Designing a nanobody against a DUF2007 domain-containing protein

The surface that the binder covers on this DUF2007 domain-containing protein from Saprospirales comprises a strand near the N-terminus, a helix near the C-terminus and neighbouring loops. The binder is a 125-residue nanobody, with binding loops CDR1, CDR2 and CDR3. All structures and binding outcomes here are computer predictions, not measurements.

Target sequence: MEMETIFISVSELKVMTAMHLLKEAGITAHHINKMDSAHANIFGEIQIIVHKEDEDKARVILQEAEII

Starting nanobody: DVQLVESGGGLVQPGGSLRLSCAASGRTSRIYIMGWFRQAPGKAREFVVAINWNGNTDDAVSLEGRFTISRDNAKNTVYLQINSLRPEDTAVYYCASSPIINFDRTYYESIYKYWGQGTLVTVSS

Modelled complex:
């Protein structure tokens, strides 16, 4: 299934928190250290990706948690 | 699936002001960051200002606060107010948006998935 990036941060704490929230909601999520290849030039940025069918739910969860 | 249309460009005198608009349509629920970029002739496109879904803004320090973004959620529209215009502000101004719920580095062009066609601002010298 197709994966979508929904969150990018240099903060490991924010990424770990976001991953825990998504896991608690039953959403399959992964974190990877990659950005859009056309402009990928920053070390340490971590992306959270989810299945496309889950992306809107995942965004609401993270938005409501205010972990930005 | 998000469409952005800029308007409001034109010819202005140095020291003048101009307001640009960017109307969004389509899947607007996926707009988390809106930003303005500009490209002067022969130069790379550069970040101007952005606003995220919670209203926080980020602007290019080199522009000395002369560029202000604002948002009208009822119209899915953002505005760029440009004050104290200088000839070096002459550029094509682009509206862009991102579906990514992250504002750590909103000045990075790579996070912006949707782009408008641009509107030309010319400041007479």
């Amino acid at each position: 299934m197709e994966m979508e990036t929904i969150f990018i941060s240099v903060s490991e704490l924010k990424v770990m928190t976001a991953m825990h929230l998504l896991k608690e909601a039953g959403i399959t999520a992964h974190h990877i250290n990659k950005m859009d290849s056309a402009h990928a030039n920053i070390f340490g940025e971590i992306q959270i990706i989810v299945h496309k069918e889950d992306e809107d739910k995942a965004r609401v969860i993270l938005q409501e948690a205010e972990i930005i | 699936d998000v469409q952005l249309v800029e308007s409001g460009g034109g010819l202005v005198q140095p020291g003048g002001s101009l307001r640009l608009s960017c109307a969004a349509s389509g899947r607007t629920s996926r707009i988390y960051i809106m930003g303005w970029f500009r490209q002067a002739p022969g130069k790379a496109r550069e970040f101007v200002v952005a606003i995220n879904w919670n209203g926080n803004t980020d602007d290019a320090v080199s522009l000395e606060g002369r560029f202000t973004i604002s948002r009208d959620n009822a119209k899915n529209t953002v505005y760029l107010q440009i004050n104290s215009l200088r000839p070096e502000d002459t550029a094509v101004y682009y509206c862009a948006s991102s579906p990514i719920i992250n504002f750590d580095r909103t000045y990075y062009e790579s996070i912006y998935k949707y782009w408008g066609q641009g509107t030309l601002v010319t400041v007479s010298s």

Residues are numbered sequentially along each chain, not by an antibody scheme. Each step mutates the parent, the best nanobody so far.

Problem: If the nanobody carries p.Arg30Met and p.Pro99Tyr, is its predicted binding stronger?

Solution: No, it weakens. These mutations remove a CDR1 charge and a rigid CDR3 proline. Neither the starting design nor the variant can be placed reliably on the target, so contacts offer no explanation. Both mutations are dropped.

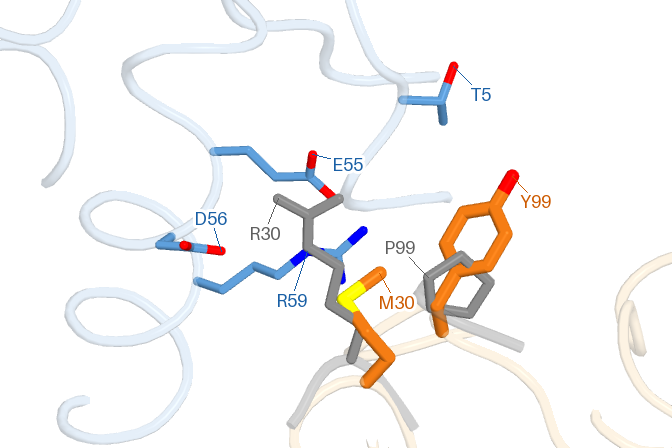
The sites of p.Arg30Met and p.Pro99Tyr with target Thr5, Glu55, Asp56 and Arg59, showing old side chains in gray, new ones in orange and target residues in blue. Here and below, any dashes link polar atoms that lie close in one sampled model; the text follows the consensus of the predictions, so the two can differ.

Problem: Tell me whether p.Arg105Ala leaves predicted binding better or worse than the parent's.

Solution: Worse. A long, positive CDR3 side chain shrinks to a methyl group, but with both placements uncertain, no lost contact can be named. Arg105 stays.

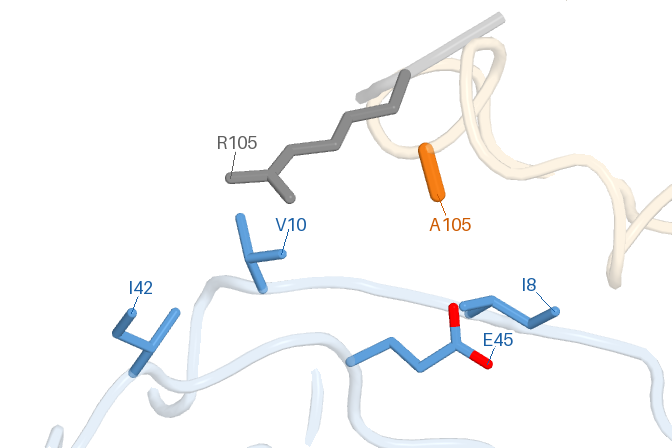
Close-up of p.Arg105Ala with target Ile8, Val10, Ile42 and Glu45.

Problem: Is the p.Phe103Val variant predicted to bind worse than the parent?

Solution: No, it is better. The nanobody now has a defined position, with Val103 in CDR3 brushing Ile8 of the target strand. So light a contact suggests that the benefit lies in removing a bulky ring, perhaps letting the loop settle. This variant becomes the parent.

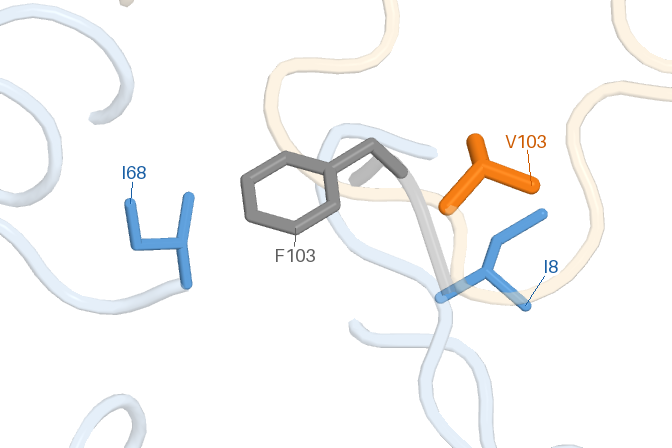
Close-up of p.Phe103Val with target Ile8 and Ile68.

Problem: Do p.Asn102Ile and p.Asp104Asn push the predicted affinity up or down?

Solution: Down, sharply. In the parent's CDR3, Asn102 rests against target Phe7 and Ile68 and hydrogen-bonds to the backbone of target Ile8 through its own backbone and side chain. Asp104 hydrogen-bonds to target Ser9 and the Val10 backbone. The variant has no dependable binding position, and this step alone cannot divide the blame. It is discarded.

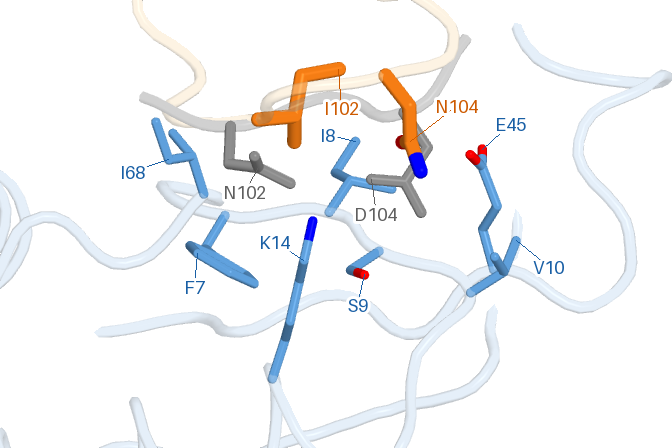
The p.Asn102Ile and p.Asp104Asn variant laid onto the parent's pose, with target Phe7, Ile8, Ser9, Val10 and Ile68.

Problem: With p.Asp104Asn alone, would modelled binding get stronger?

Solution: No, it weakens, and the placement again becomes uncertain. Asparagine removes a like-charge clash with target Glu45, but the carboxylate is probably worth more as a hydrogen-bond acceptor at Ser9 and Val10. The milder loss suggests that Ile102 adds harm in the previous pair. Asp104 stays.

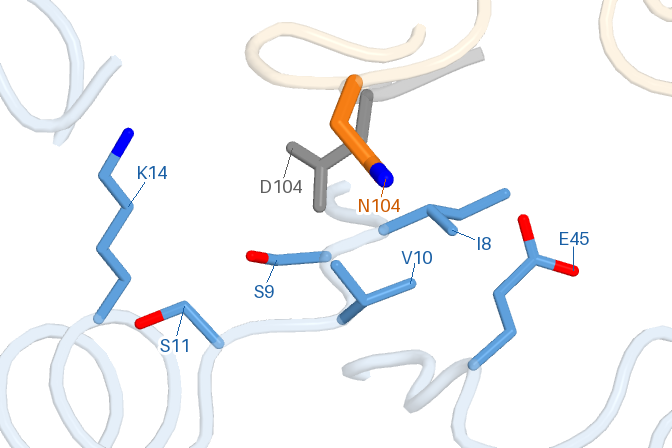
Close-up of p.Asp104Asn with target Ser9, Val10 and Glu45.

Problem: Does p.Ile101Tyr leave predicted binding better or worse?

Solution: Much worse. Ile101 in CDR3 pairs its backbone with target Ile6, while its side chain lies among strand residue Phe7 and helix residues Arg59, Leu62 and Gln63. With tyrosine, no reliable complex emerges, plausibly because the ring is too large for this space. The parent stands.

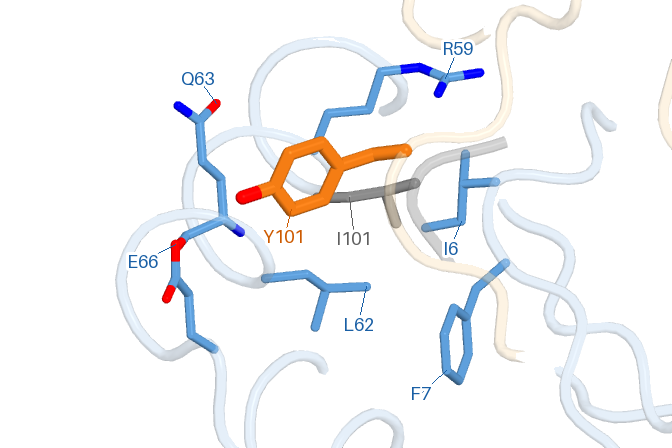
Close-up of p.Ile101Tyr with target Ile6, Phe7, Arg59, Leu62 and Gln63.

Problem: Is the variant with p.Tyr32Leu and p.Tyr108Thr a poorer binder in the prediction?

Solution: No, it is about equivalent. Leu32 in CDR1 keeps tyrosine's contact with target Arg59 and adds Gln63, while Thr108 in CDR3 gives up target Ile42. Nanobody Ser29 gains a hydrogen bond to target Asp56 as nanobody Arg30 loses its salt bridge there. These changes may cancel, and neither mutation is kept.

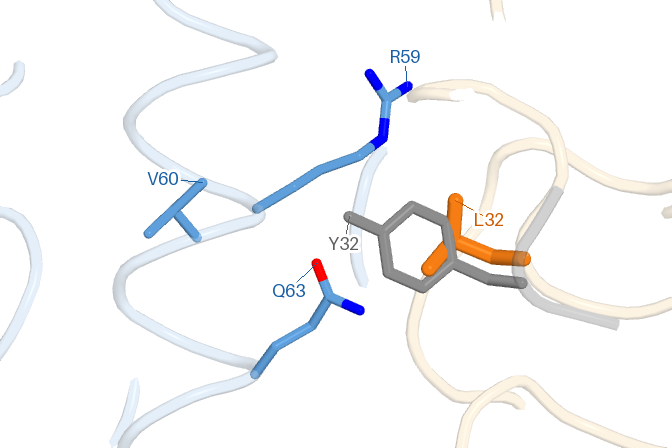
Close-up of p.Tyr32Leu with target Arg59, Val60 and Gln63.

Problem: Which way do p.Ile101Val and p.Ser110Gly move the expected affinity?

Solution: Up, by a wide margin. Val101 keeps the backbone bond to target Ile6 and contact with Arg59 and Leu62, but leaves Phe7 and Gln63. Nanobody Tyr32 now reaches Gln63, while nanobody Trp53 leaves target Ile68. Position 110, also in CDR3, has no lasting contact before or after. The shorter valine may seat better, though this pair cannot establish that. Both mutations pass into the new parent.

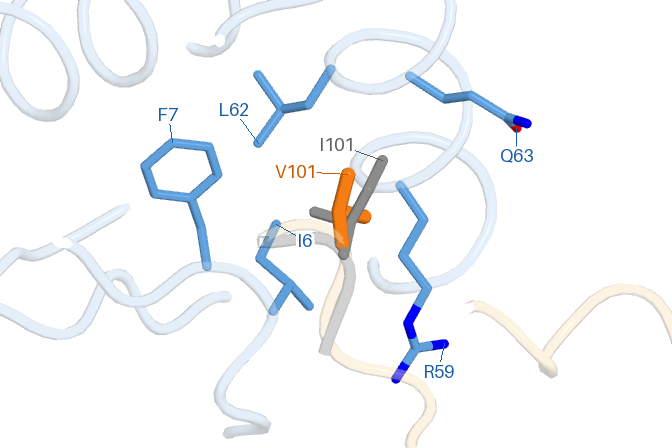
Close-up of p.Ile101Val with target Ile6, Phe7, Arg59, Leu62 and Gln63.

Problem: If the nanobody carries p.Val101Ile and p.Asn102Val, does computed binding strengthen?

Solution: No, it weakens greatly. Ile101 adds a backbone bond to target Ile8 and touches Phe7, but loses Leu62. Val102 merely grazes Ile8, without asparagine's hydrogen bonds or its contacts with target Phe7 and Ile68. The loop seems to shift along the strand, and the pair is dropped.

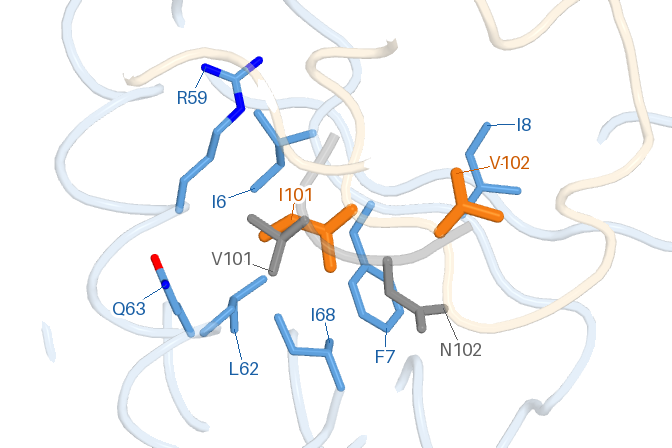
Close-up of p.Val101Ile and p.Asn102Val with target Ile6, Phe7, Ile8, Leu62 and Ile68.

Problem: Tell me whether p.Val101Ile by itself makes predicted binding better or worse.

Solution: Far worse. Isoleucine regains target Phe7 and Gln63, and nanobody Trp53 regains target Ile68, so the added contacts do not explain the loss. The extra carbon may crowd the space between strand and helix. Because Gly110 is unchanged, this step shows that valine itself matters, and Val101 stays.

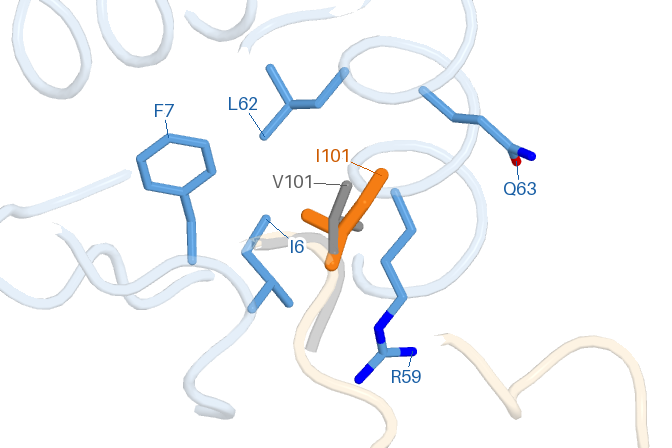
Close-up of p.Val101Ile with target Ile6, Phe7, Arg59, Leu62 and Gln63.

Problem: Is a variant with p.Pro99Val and p.Val101Leu expected to bind worse than the parent?

Solution: Yes, much worse. The parent's Pro99 lies against target Arg59 and hydrogen-bonds to it through its backbone, while Val101 pairs with target Ile6. The variant cannot be positioned with any certainty. A looser loop, a larger residue at 101, or both could be responsible. Neither mutation is kept.

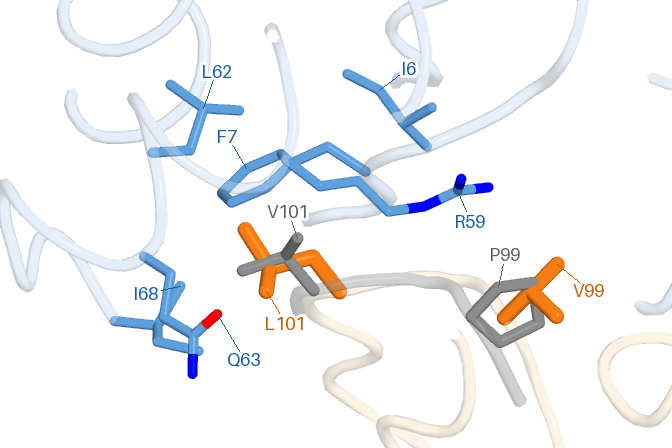
Close-up of p.Pro99Val and p.Val101Leu with target Ile6, Phe7, Arg59 and Leu62.

Problem: I'd welcome your opinion on whether p.Asn102Val alone sends predicted affinity up or down.

Solution: Down, steeply. Valine retains contact with target Phe7 and Ile68 and the backbone pairing with Ile8, but cannot make asparagine's side-chain hydrogen bond to the Ile8 backbone. That bond probably anchors the loop, which also fits the earlier result involving Ile102. Asn102 stays.

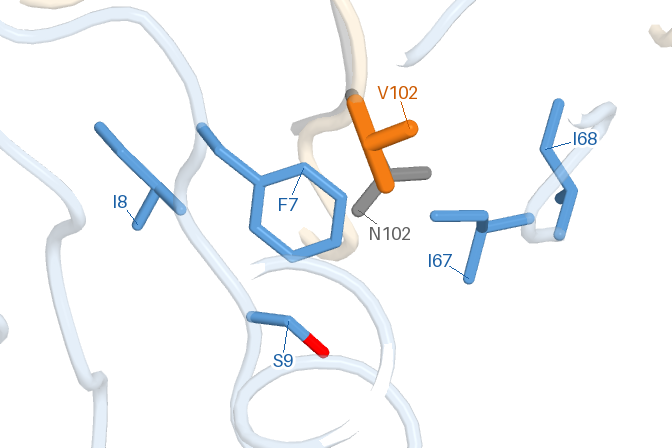
Close-up of p.Asn102Val with target Phe7, Ile8 and Ile68.

Problem: Would p.Arg30Tyr with p.Pro99Tyr strengthen modelled binding?

Solution: No, it weakens severely. The parent's Arg30 forms salt bridges with target Glu55 and Asp56, despite the nearby positive Arg59 that nanobody Pro99 rests against. The variant has no trustworthy placement. Lost charge pairing and added bulk are both plausible causes, and the pair is dropped.

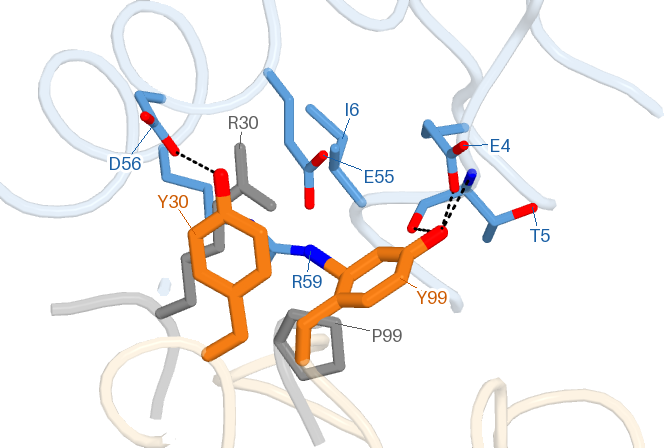
Close-up of p.Arg30Tyr and p.Pro99Tyr with target Glu55, Asp56 and Arg59.

Problem: Does p.Trp53Lys leave the nanobody a better or worse binder in the model?

Solution: Worse. Trp53 in CDR2 covers target Gln63 and Glu66, whereas lysine only skims Gln63 and forms no salt bridge with Glu66. Nanobody Arg105 gains a hydrogen bond to the backbone of target Phe43, apparently too little to replace the broad ring. Trp53 stays.

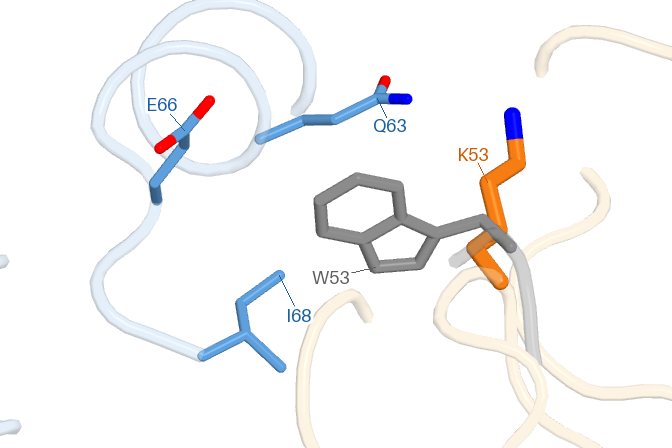
Close-up of p.Trp53Lys with target Gln63, Glu66 and Ile68.

Problem: Is predicted binding worse with p.Tyr32Asn and p.Tyr108His?

Solution: Yes, it is worse. Asn32 preserves tyrosine's hydrogen bond to target Gln63 but loses its packing against Arg59 and Gln63. His108 grazes target Ile42, where this parent has no stable contact. Nanobody Arg30 trades target Asp56 for Glu4, and nanobody Ser29 and Val101 pick up target Asp56 and Gln63, respectively. Lost packing at 32 is a possible cause, though untested alone. The parent stands.

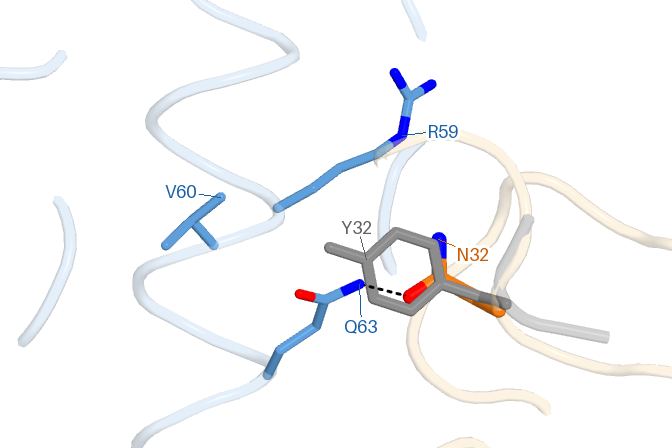
Close-up of p.Tyr32Asn with target Arg59, Val60 and Gln63.

Problem: Do p.Val101Ile and p.Gly110Asn raise or lower the computed affinity?

Solution: They lower it greatly. Ile101 again extends to target Phe7 and Gln63, while Asn110 lightly meets target Ala38 and His39. Isoleucine alone causes a large predicted loss, so little can be concluded about Asn110. Both are dropped.

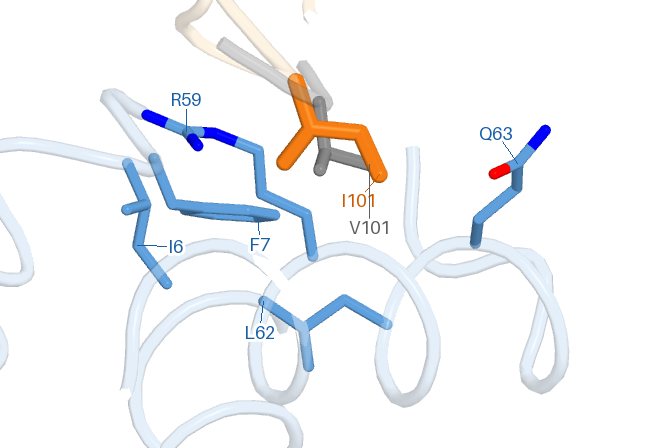
Close-up of p.Val101Ile with target Phe7, Arg59, Leu62 and Gln63.

Problem: If the nanobody carries p.Thr106Asn and p.Lys113Arg, is binding expected to get stronger?

Solution: Yes, it gets stronger. In CDR3, Lys113 hardly reaches target Glu4, whereas Arg113 forms a salt bridge with it, despite nearing the target's positive Arg59. Position 106 makes no persistent contact either way, and nanobody Trp53 regains target Ile68. The salt bridge is a likely contributor, but neither mutation is tested alone. Both enter the new parent.

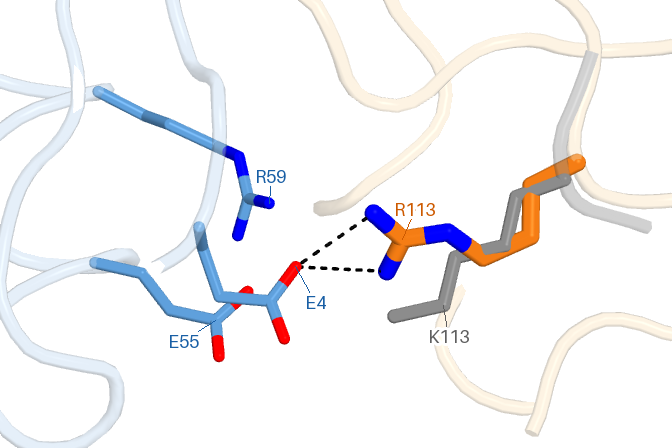
Close-up of p.Lys113Arg with target Glu4, Glu55 and Arg59.

Problem: Tell me whether p.Ser98Thr makes modelled binding better or worse.

Solution: Much worse. Neither residue at this CDR3 position holds a contact with the target. Nanobody Trp53 loses target Glu66, while nanobody Tyr32 and Val101 gain target Ile68, and nanobody Tyr108 gains target Ile42. These shifts do not clearly explain the loss, though the added methyl may reshape the loop. Ser98 stays.

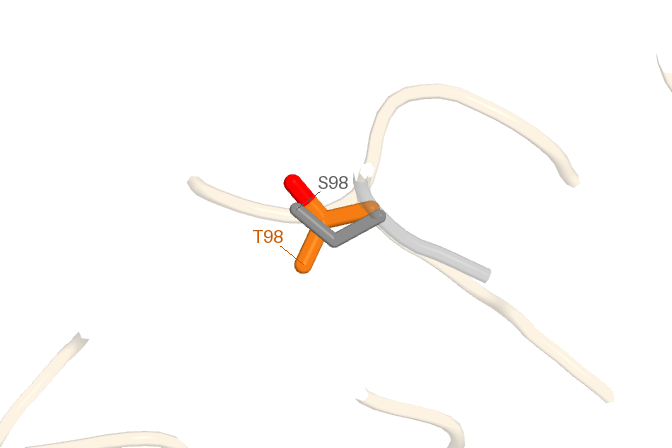
Close-up of p.Ser98Thr, with no target residue near enough to be drawn.

Problem: Is the variant with p.Val101Ile and p.Tyr112Phe predicted to bind worse than the parent?

Solution: Yes, far worse. Ile101 gains target Phe7 and Gln63 but leaves Arg59, and nanobody Asn102 loses target Ile68. Position 112 in CDR3 has no regular contact in either form. Nanobody Arg27 and Arg113 gain salt bridges to target Asp56 and Glu55, respectively, and nanobody Pro99 meets Arg59, without rescuing the design. The result fits crowding by isoleucine and leaves the effect of Phe112 unknown. Neither is kept.

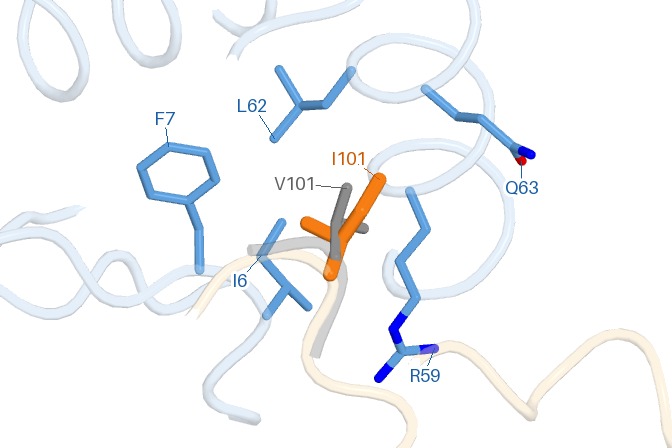
Close-up of p.Val101Ile with target Ile6, Phe7, Arg59, Leu62 and Gln63.

The best design overall carries p.Ile101Val, p.Phe103Val, p.Thr106Asn, p.Ser110Gly and p.Lys113Arg, all in CDR3. It is predicted to bind far better than the starting nanobody, with a confidently modelled interface.

Final nanobody: DVQLVESGGGLVQPGGSLRLSCAASGRTSRIYIMGWFRQAPGKAREFVVAINWNGNTDDAVSLEGRFTISRDNAKNTVYLQINSLRPEDTAVYYCASSPIVNVDRNYYEGIYRYWGQGTLVTVSS

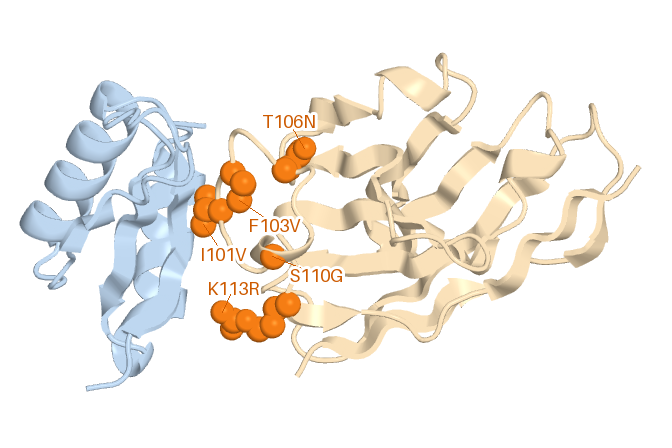
The whole final complex, with the target pale blue, the nanobody pale orange and side chains that differ from the start as orange spheres.

Against this target, the predictions favor a CDR3 that lies along the N-terminal strand and pairs backbones with target Ile6 and Ile8. Nanobody Ile100 covers that strand from Thr5 to Ile8. Small hydrophobic valines suit nanobody positions 101 and 103, while Asn102 and Asp104 supply side-chain hydrogen bonds to the target's Ile8 backbone, Ser9 and Val10 backbone.

Around this core, the favored design sets Arg30 against target Glu55 and Asp56, Arg113 against target Glu4, and Arg105 beside target Glu45. Its Pro99 backbone bonds to target Arg59, and its Tyr32 and Trp53 rings cover the target from Arg59 and Gln63 to Glu66 and Ile68. The support for positions 30, 32, 99 and 113 comes only from paired mutations.

The predictions argue against anything larger than valine at nanobody position 101, phenylalanine at 103, a hydrophobic residue at 102, removing the charge at 104 or 105, lysine at 53 and threonine at 98. They favor a close fit along the strand with its hydrogen bonds intact, even when a larger side chain would touch more of the target.